Side-chain edits in an antibody Fv against CcmA

The starting design is an antibody Fv that lies across the strands and adjoining loops of the bacterial cell shape determination protein CcmA. All structures and outcomes here come from computation, not from laboratory measurement.

Target: MDRDDKIDSIIGKSTVINGDIKVDGATKIDGTVEGNITAKDSLIVGRDAVVKGTIVCKSAIIGGQVQGNVTAHEIVELQSGARVAGDIVCKGIIIKDGVFFEGNCRMSQKTKEKQEK

Starting design: VH: EVQLVESGGGLVQPGGSLRLSCAASGFTFKSYAMNWVRQAPGKGLEWVGQIFNKKQKYWTHYAESVKGRFTISRDDSKNSLYLQMNSLKTEDTAVYYCARTAKVDRGLDYWGQGTTVTVSS VL: DIVMTQTPLSLSVTPGQPASISCKSSQSFDDDTLSDFLNWVLQKPGQSPQRLIYWAPNRASGVPDRFSGSGSGTDFTLKISRVEAEDVGVYYCMQSPLNPTFGQGTKLEIK

In silico complex, binder last:
């Protein structure tokens, strides 16, 4: 399988995973994950998806529910209808209308310091 | 000033049960995820588990070595964290620390003094 | 299941000399913000653990500037520019973006 495809992995709507997920490529979650997600590339949390745990990724587009923390070293986008309960650490955040976010968001200062050095 | 005080440690036989408590003060306890960390005699630190706050639905995570035997709970009205330990084994002998997860950076920023659990015949 | 491996496991240092402790993770954290979620914890003799370094290069409150943390990817280092007698104890690295996982510890002694 070519890892340069747009989406490398898909977790379907009817799937419930109890455990941690580790992927190198771009990943879409449409089901339920009870555990931590580590994605080296982009992560899409679909509108019907529920993640109960911490997400660590390059970038994220969240349309569903996240009950836990999100760490992305690039952009996090919260789409209309998204519900996130937890802290978000990222380089930048985009919040659309109709998002429910409860927690703290911090944009990393470290990336600017690396660029200036 | 942030304080975490563990209690409830003691001597228990293999197969027994014990409940540890951690009393928190000096901060808004209900806003923080909380952890248990243990240290067997002469050994290093081992994370036991974590409980998220109410907004995160009190979701819990456990080290594989304790899954199914240990249960973490909290009572935000009492500023208290609990560890219910069942089916205890001799390898569960350790000092048990409660520790607070710092928000954003997610390190363990404050630790209690520990309470000792000895599992022995 | 991240494994954190420290080297050396024991270090004996003359006061005033530098010290360096390595920590390597079994899972890569890239050069970006995520690779810096490494923490350093000190347990002095007879005491509970205390945080030294978080989200490198940040020092916890009250930690002297002779302590510094660095690293990226899988390789991380704690440096003490001039070891003092009060620095004795066991140093643990810990990753924190996921479930906390500790290294096996490095015992620092005065020679």

Numbering is sequential along each chain. In VH, CDR-H2 meets target Lys52, Gln67 and Glu102, while CDR-H3 reaches target Asn69 through Thr71. The VL loops cover target Asn36, Val56, His73 and Val89. Each mutant is compared with the parent, the best design up to that point.

1. VH Lys103, in CDR-H3, only grazes target Asp87 and Asn104. What happens if we change lysine 103 to tyrosine? Result: The edit is predicted to destabilize the complex greatly, and the parent stays. The mutant has no reliable pose to inspect. The ring may fit poorly, or the positive charge near target Asp87 may matter.

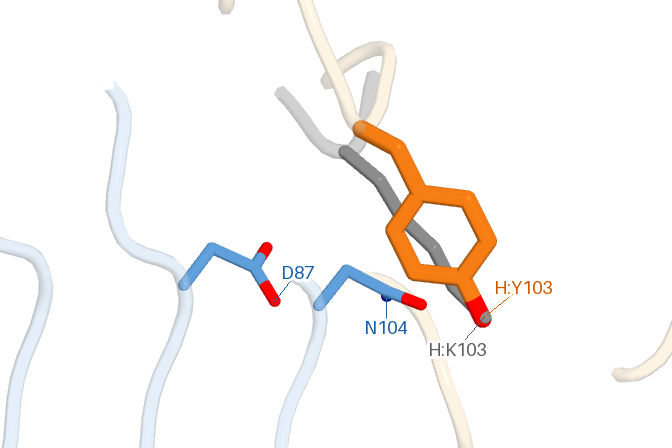
VH lysine 103 to tyrosine near target Asp87 and Asn104, with the old side chain gray, the new one orange and target residues blue. The close-ups each come from a single predicted structure, whose polar contacts are dashed; the description keeps to bonds found in a majority of the models.

2. VL Asp32, in CDR-L1, rests against target His73. Does lengthening it, aspartate 32 to glutamate, make a difference? Result: Expected affinity is about the same, so the edit is not kept. Glutamate finds no lasting partner, while VL Phe37 picks up target Val89, and the loss and gain may cancel.

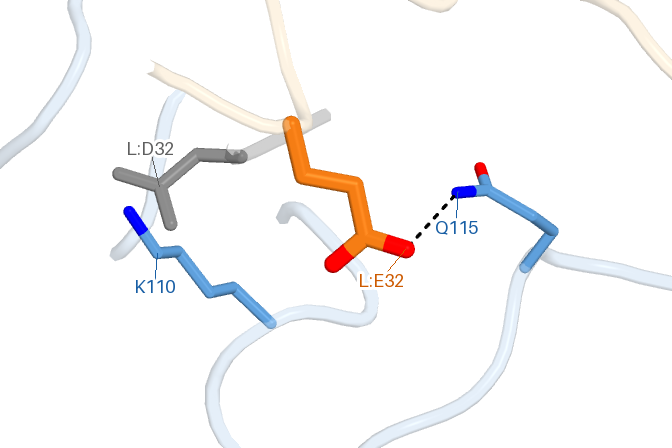
VL aspartate 32 to glutamate, with the old binder overlaid on the new pose and target Lys110 and Gln115 drawn.

3. VH Phe52, in CDR-H2, lightly brushes target Thr54 and Asn69. How does phenylalanine 52 to arginine fare? Result: Affinity is expected to fall sharply, and phenylalanine stays. The mutant cannot be placed with confidence. The sparse original contacts do not explain so large a loss, though a long, charged side chain may be hard to accommodate here.

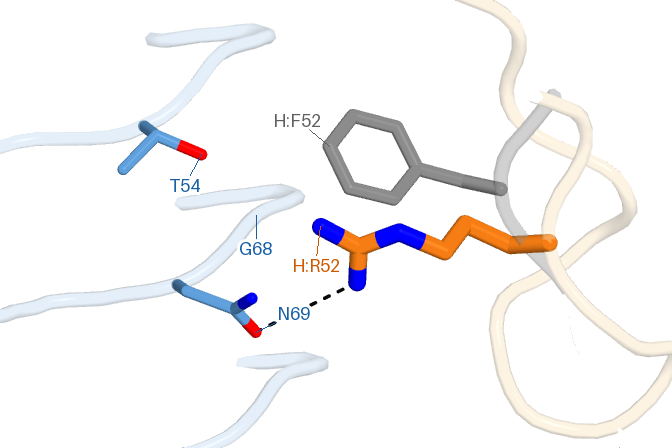
VH phenylalanine 52 to arginine, with target Thr54, Gly68 and Asn69.

4. VL Trp55, in CDR-L2, lies against target Val89 and Arg106. What follows from removing its rings, tryptophan 55 to alanine? Result: Predicted stability hardly changes, and the parent stands. Alanine holds no steady contact, and the pose shifts. VL Asp36 moves its salt bridge from target Lys110 to target Arg106, and VL Phe37 reaches target Val89. These neighbors probably compensate by taking over the tryptophan's partners.

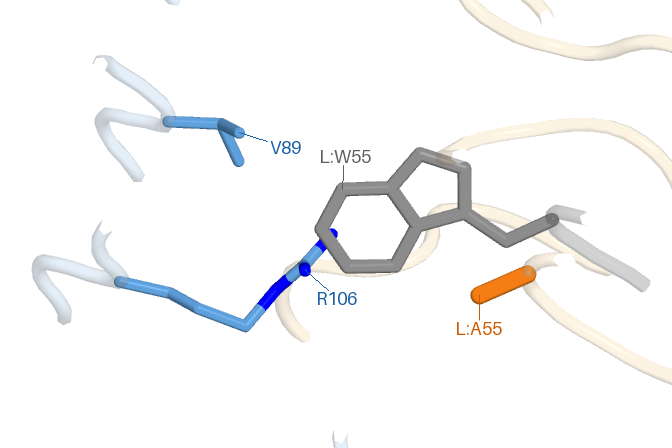
VL tryptophan 55 to alanine, with target Val89 and Arg106.

5. VL Phe37, in CDR-L1, sits on target Thr71. What about a smaller hydrophobic residue, phenylalanine 37 to valine? Result: This edit is expected to reduce affinity and is dropped. No trustworthy pose emerges, but valine may be too short to reach the target strand.

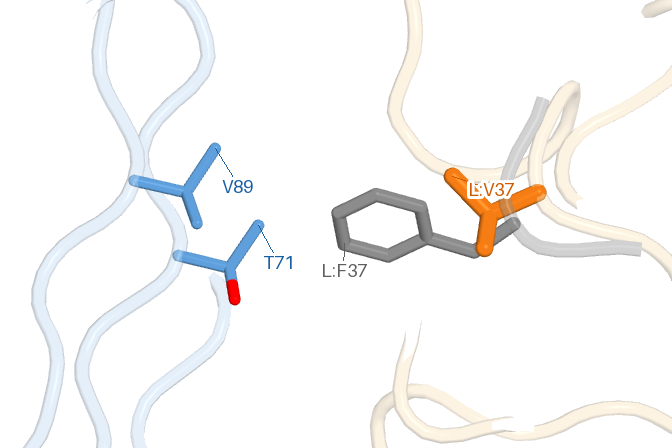
VL phenylalanine 37 to valine, with target Thr71 and Val89.

6. VH Lys57, in CDR-H2, leans on target Gln67. What does lysine 57 to serine do? Result: It is predicted to stabilize the complex, and this mutant becomes the parent. Serine hydrogen-bonds to target Gln67. Neighboring VH Gln56 also settles against that residue, giving up its hydrogen bond to target Asn69. A compact hydroxyl seems to suit the glutamine's neutral amide better than a long, charged chain.

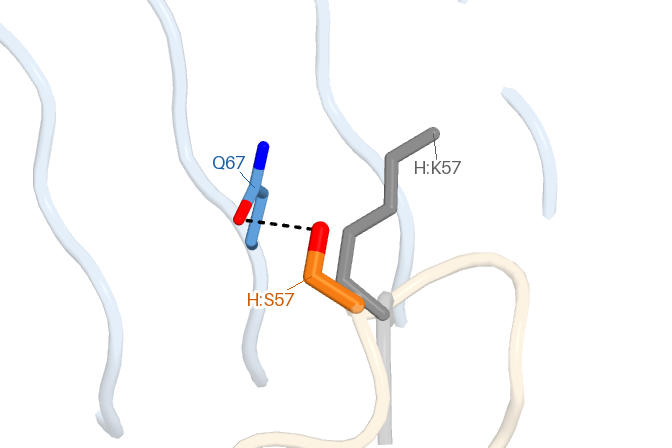
VH lysine 57 to serine, with target Gln67.

7. VL Pro97, in CDR-L3, makes only glancing contact with target Thr54 and Val56. How does the interface respond to proline 97 to leucine? Result: The edit is expected to enhance affinity and joins VH Ser57 in the parent. Leucine packs against target Val56 and Thr71. Its longer, branched side chain probably covers nonpolar surface that proline can scarcely reach.

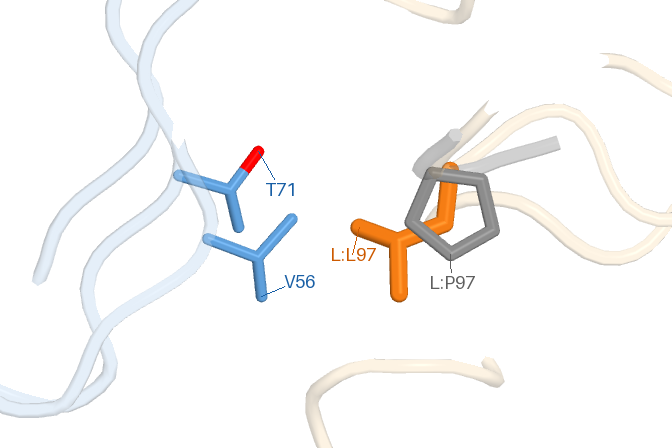
VL proline 97 to leucine, with target Val56 and Thr71.

8. VL Phe37 now touches both target Thr71 and Val89. What if the side chain goes altogether, phenylalanine 37 to glycine? Result: A large destabilization is predicted, so the ring stays. Glycine keeps no regular contact, and VL Leu98 leaves target Asn36, although VH Arg106 gains a hydrogen bond to the backbone of target Asp87. Taken with the valine mutant, this suggests that the position needs bulk and reach.

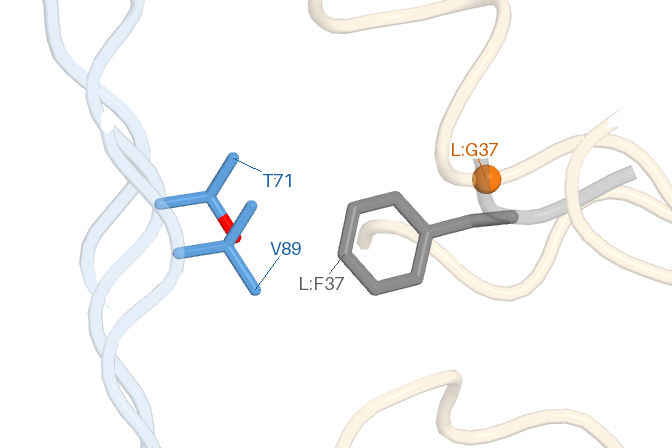
VL phenylalanine 37 to glycine, with target Thr71 and Val89.

9. VH Arg106, in CDR-H3, lies along target Asn69 and hydrogen-bonds to target Thr71 and the backbone of target Val70. What comes of reversing its charge, arginine 106 to glutamate? Result: The edit is expected to reduce affinity severely and is discarded. Glutamate does not engage the target steadily. VH Gln56 also loses target Gln67, and VL Trp55 loses target Val89. The likely cause is that a shorter carboxylate side chain cannot donate hydrogen bonds as arginine does.

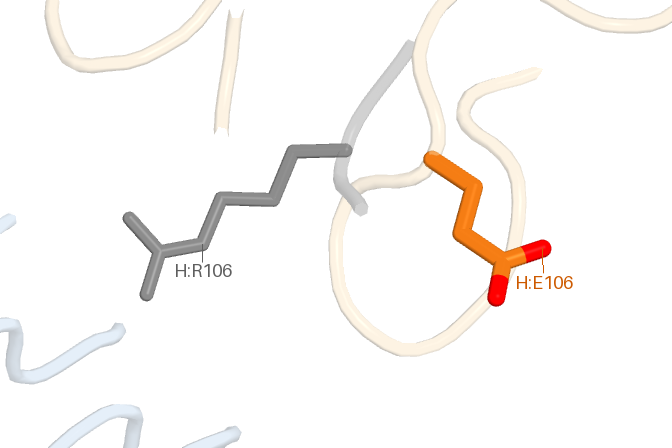
VH arginine 106 to glutamate, with the old binder overlaid on the new pose and no target residue near enough to draw.

10. VH Val104, in CDR-H3, nestles against target Asn104 and Arg106, and its backbone hydrogen-bonds to target Asp87. How does a polar replacement, valine 104 to asparagine, compare? Result: It is predicted to destabilize the complex, and valine remains. The three contacts give way to a backbone hydrogen bond to target Arg106, and VL Phe29 comes off target Thr38. Valine's compact nonpolar shape appears to seat the loop better.

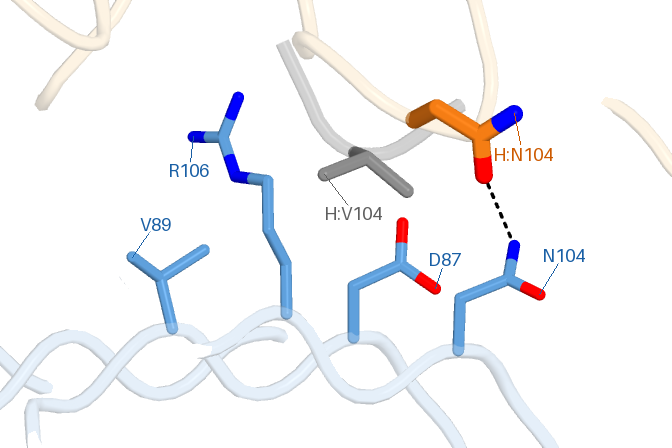
VH valine 104 to asparagine, with target Asp87, Val89, Asn104 and Arg106.

11. VH Lys55, in CDR-H2, lies against target Glu102 and forms a salt bridge with it. What would you expect from lysine 55 to valine? Result: Predicted affinity drops steeply, leaving the parent in place. Valine still touches the glutamate but cannot pair with its charge. VH Gln56 loses target Gln67, and VL Asp36 loses a hydrogen bond to target Ser108. Since the local packing survives, the charge pair is probably what counts.

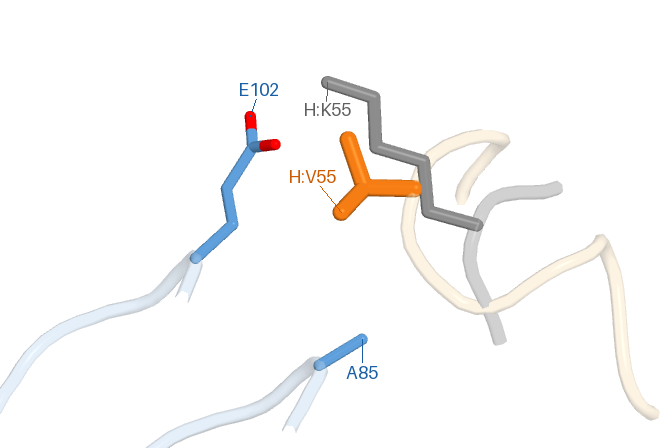
VH lysine 55 to valine, with target Ala85 and Glu102.

12. VL Leu97 spans target Val56 and Thr71. Where does leucine 97 to alanine leave us? Result: The edit is expected to reduce affinity, so leucine is retained. Alanine merely skims target Thr54 and Val56, as proline does. Leucine's advantage therefore seems to come from filling space, rather than simply from freeing the backbone of proline's constraint.

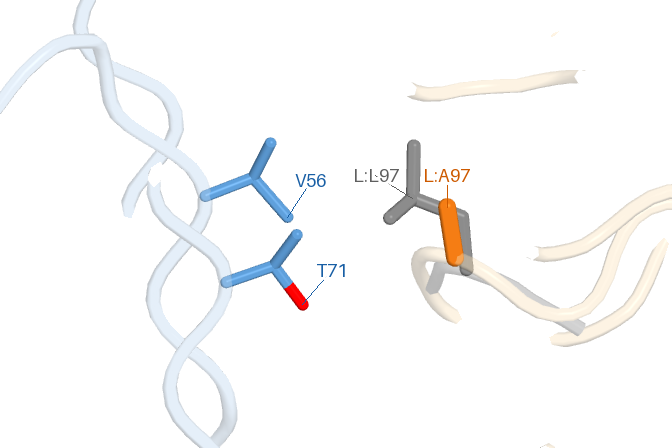
VL leucine 97 to alanine, with target Val56 and Thr71.

13. VL Asp30, in CDR-L1, is just within reach of target His73. What is the effect of aspartate 30 to tryptophan? Result: The edit is predicted to stabilize the complex and is carried forward. Tryptophan lies against target Lys40, Cys57, Lys58 and His73. VL Asp32 gains a hydrogen bond to that histidine, while VL Phe29 loses target Thr38. The broad indole plausibly suits a patch lined by a histidine ring and the hydrocarbon stems of lysines.

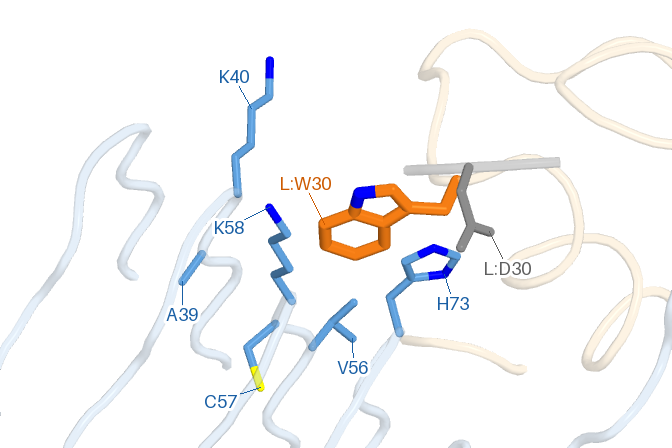
VL aspartate 30 to tryptophan, with target residues including Lys40, Cys57, Lys58 and His73.

14. VH Lys30, in CDR-H1, has no persistent contact with the target. Does lysine 30 to serine change anything? Result: Expected affinity is essentially unchanged, and the edit is not adopted. Serine likewise has no steady partner, probably because the position lies outside the interface.

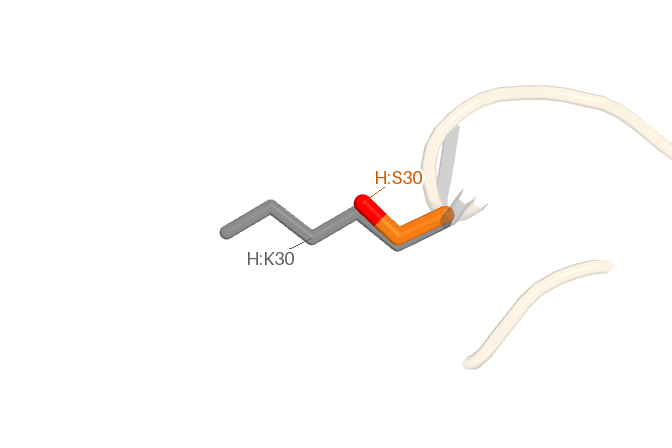
VH lysine 30 to serine, with no target residue near enough to draw.

The best design combines VH lysine 57 to serine, VL proline 97 to leucine and VL aspartate 30 to tryptophan. Its interface is modelled with confidence, and the complex is predicted to be far more stable than the starting one.

Final design: VH: EVQLVESGGGLVQPGGSLRLSCAASGFTFKSYAMNWVRQAPGKGLEWVGQIFNKKQSYWTHYAESVKGRFTISRDDSKNSLYLQMNSLKTEDTAVYYCARTAKVDRGLDYWGQGTTVTVSS VL: DIVMTQTPLSLSVTPGQPASISCKSSQSFWDDTLSDFLNWVLQKPGQSPQRLIYWAPNRASGVPDRFSGSGSGTDFTLKISRVEAEDVGVYYCMQSLLNPTFGQGTKLEIK

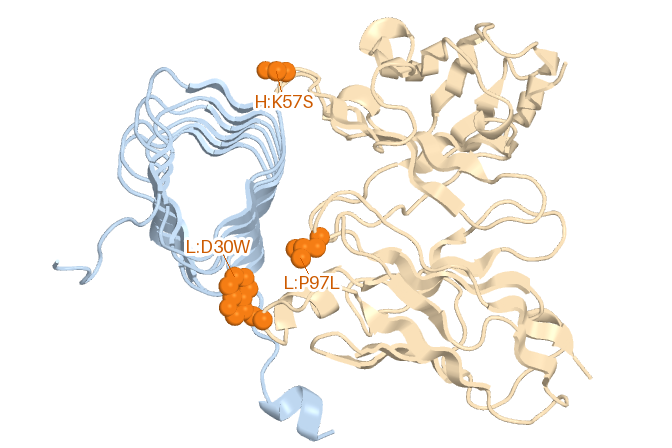
The whole final complex, with the target pale blue, the binder pale orange and side chains that differ from the start as orange spheres.

What, then, does CcmA want from a binder? The predictions favor substantial hydrophobic side chains in VL: Phe37 and Leu97 over target Val56, Thr71 and Val89, and Trp30 against target Lys40, Lys58 and His73. In VH, they favor well-matched polar partners: a positive Lys55 for target Glu102, a small hydrogen-bonding Ser57 for target Gln67, and Arg106 bonding to target Val70 and Thr71. Nonpolar VH Val104 adds close packing. The predictions tolerate the edits tried at VL 32, VL 55 and VH 30. They argue against shrinking VL 37 or 97, removing the positive charge at VH 55 or reversing it at VH 106, and placing arginine at VH 52, tyrosine at VH 103 or asparagine at VH 104.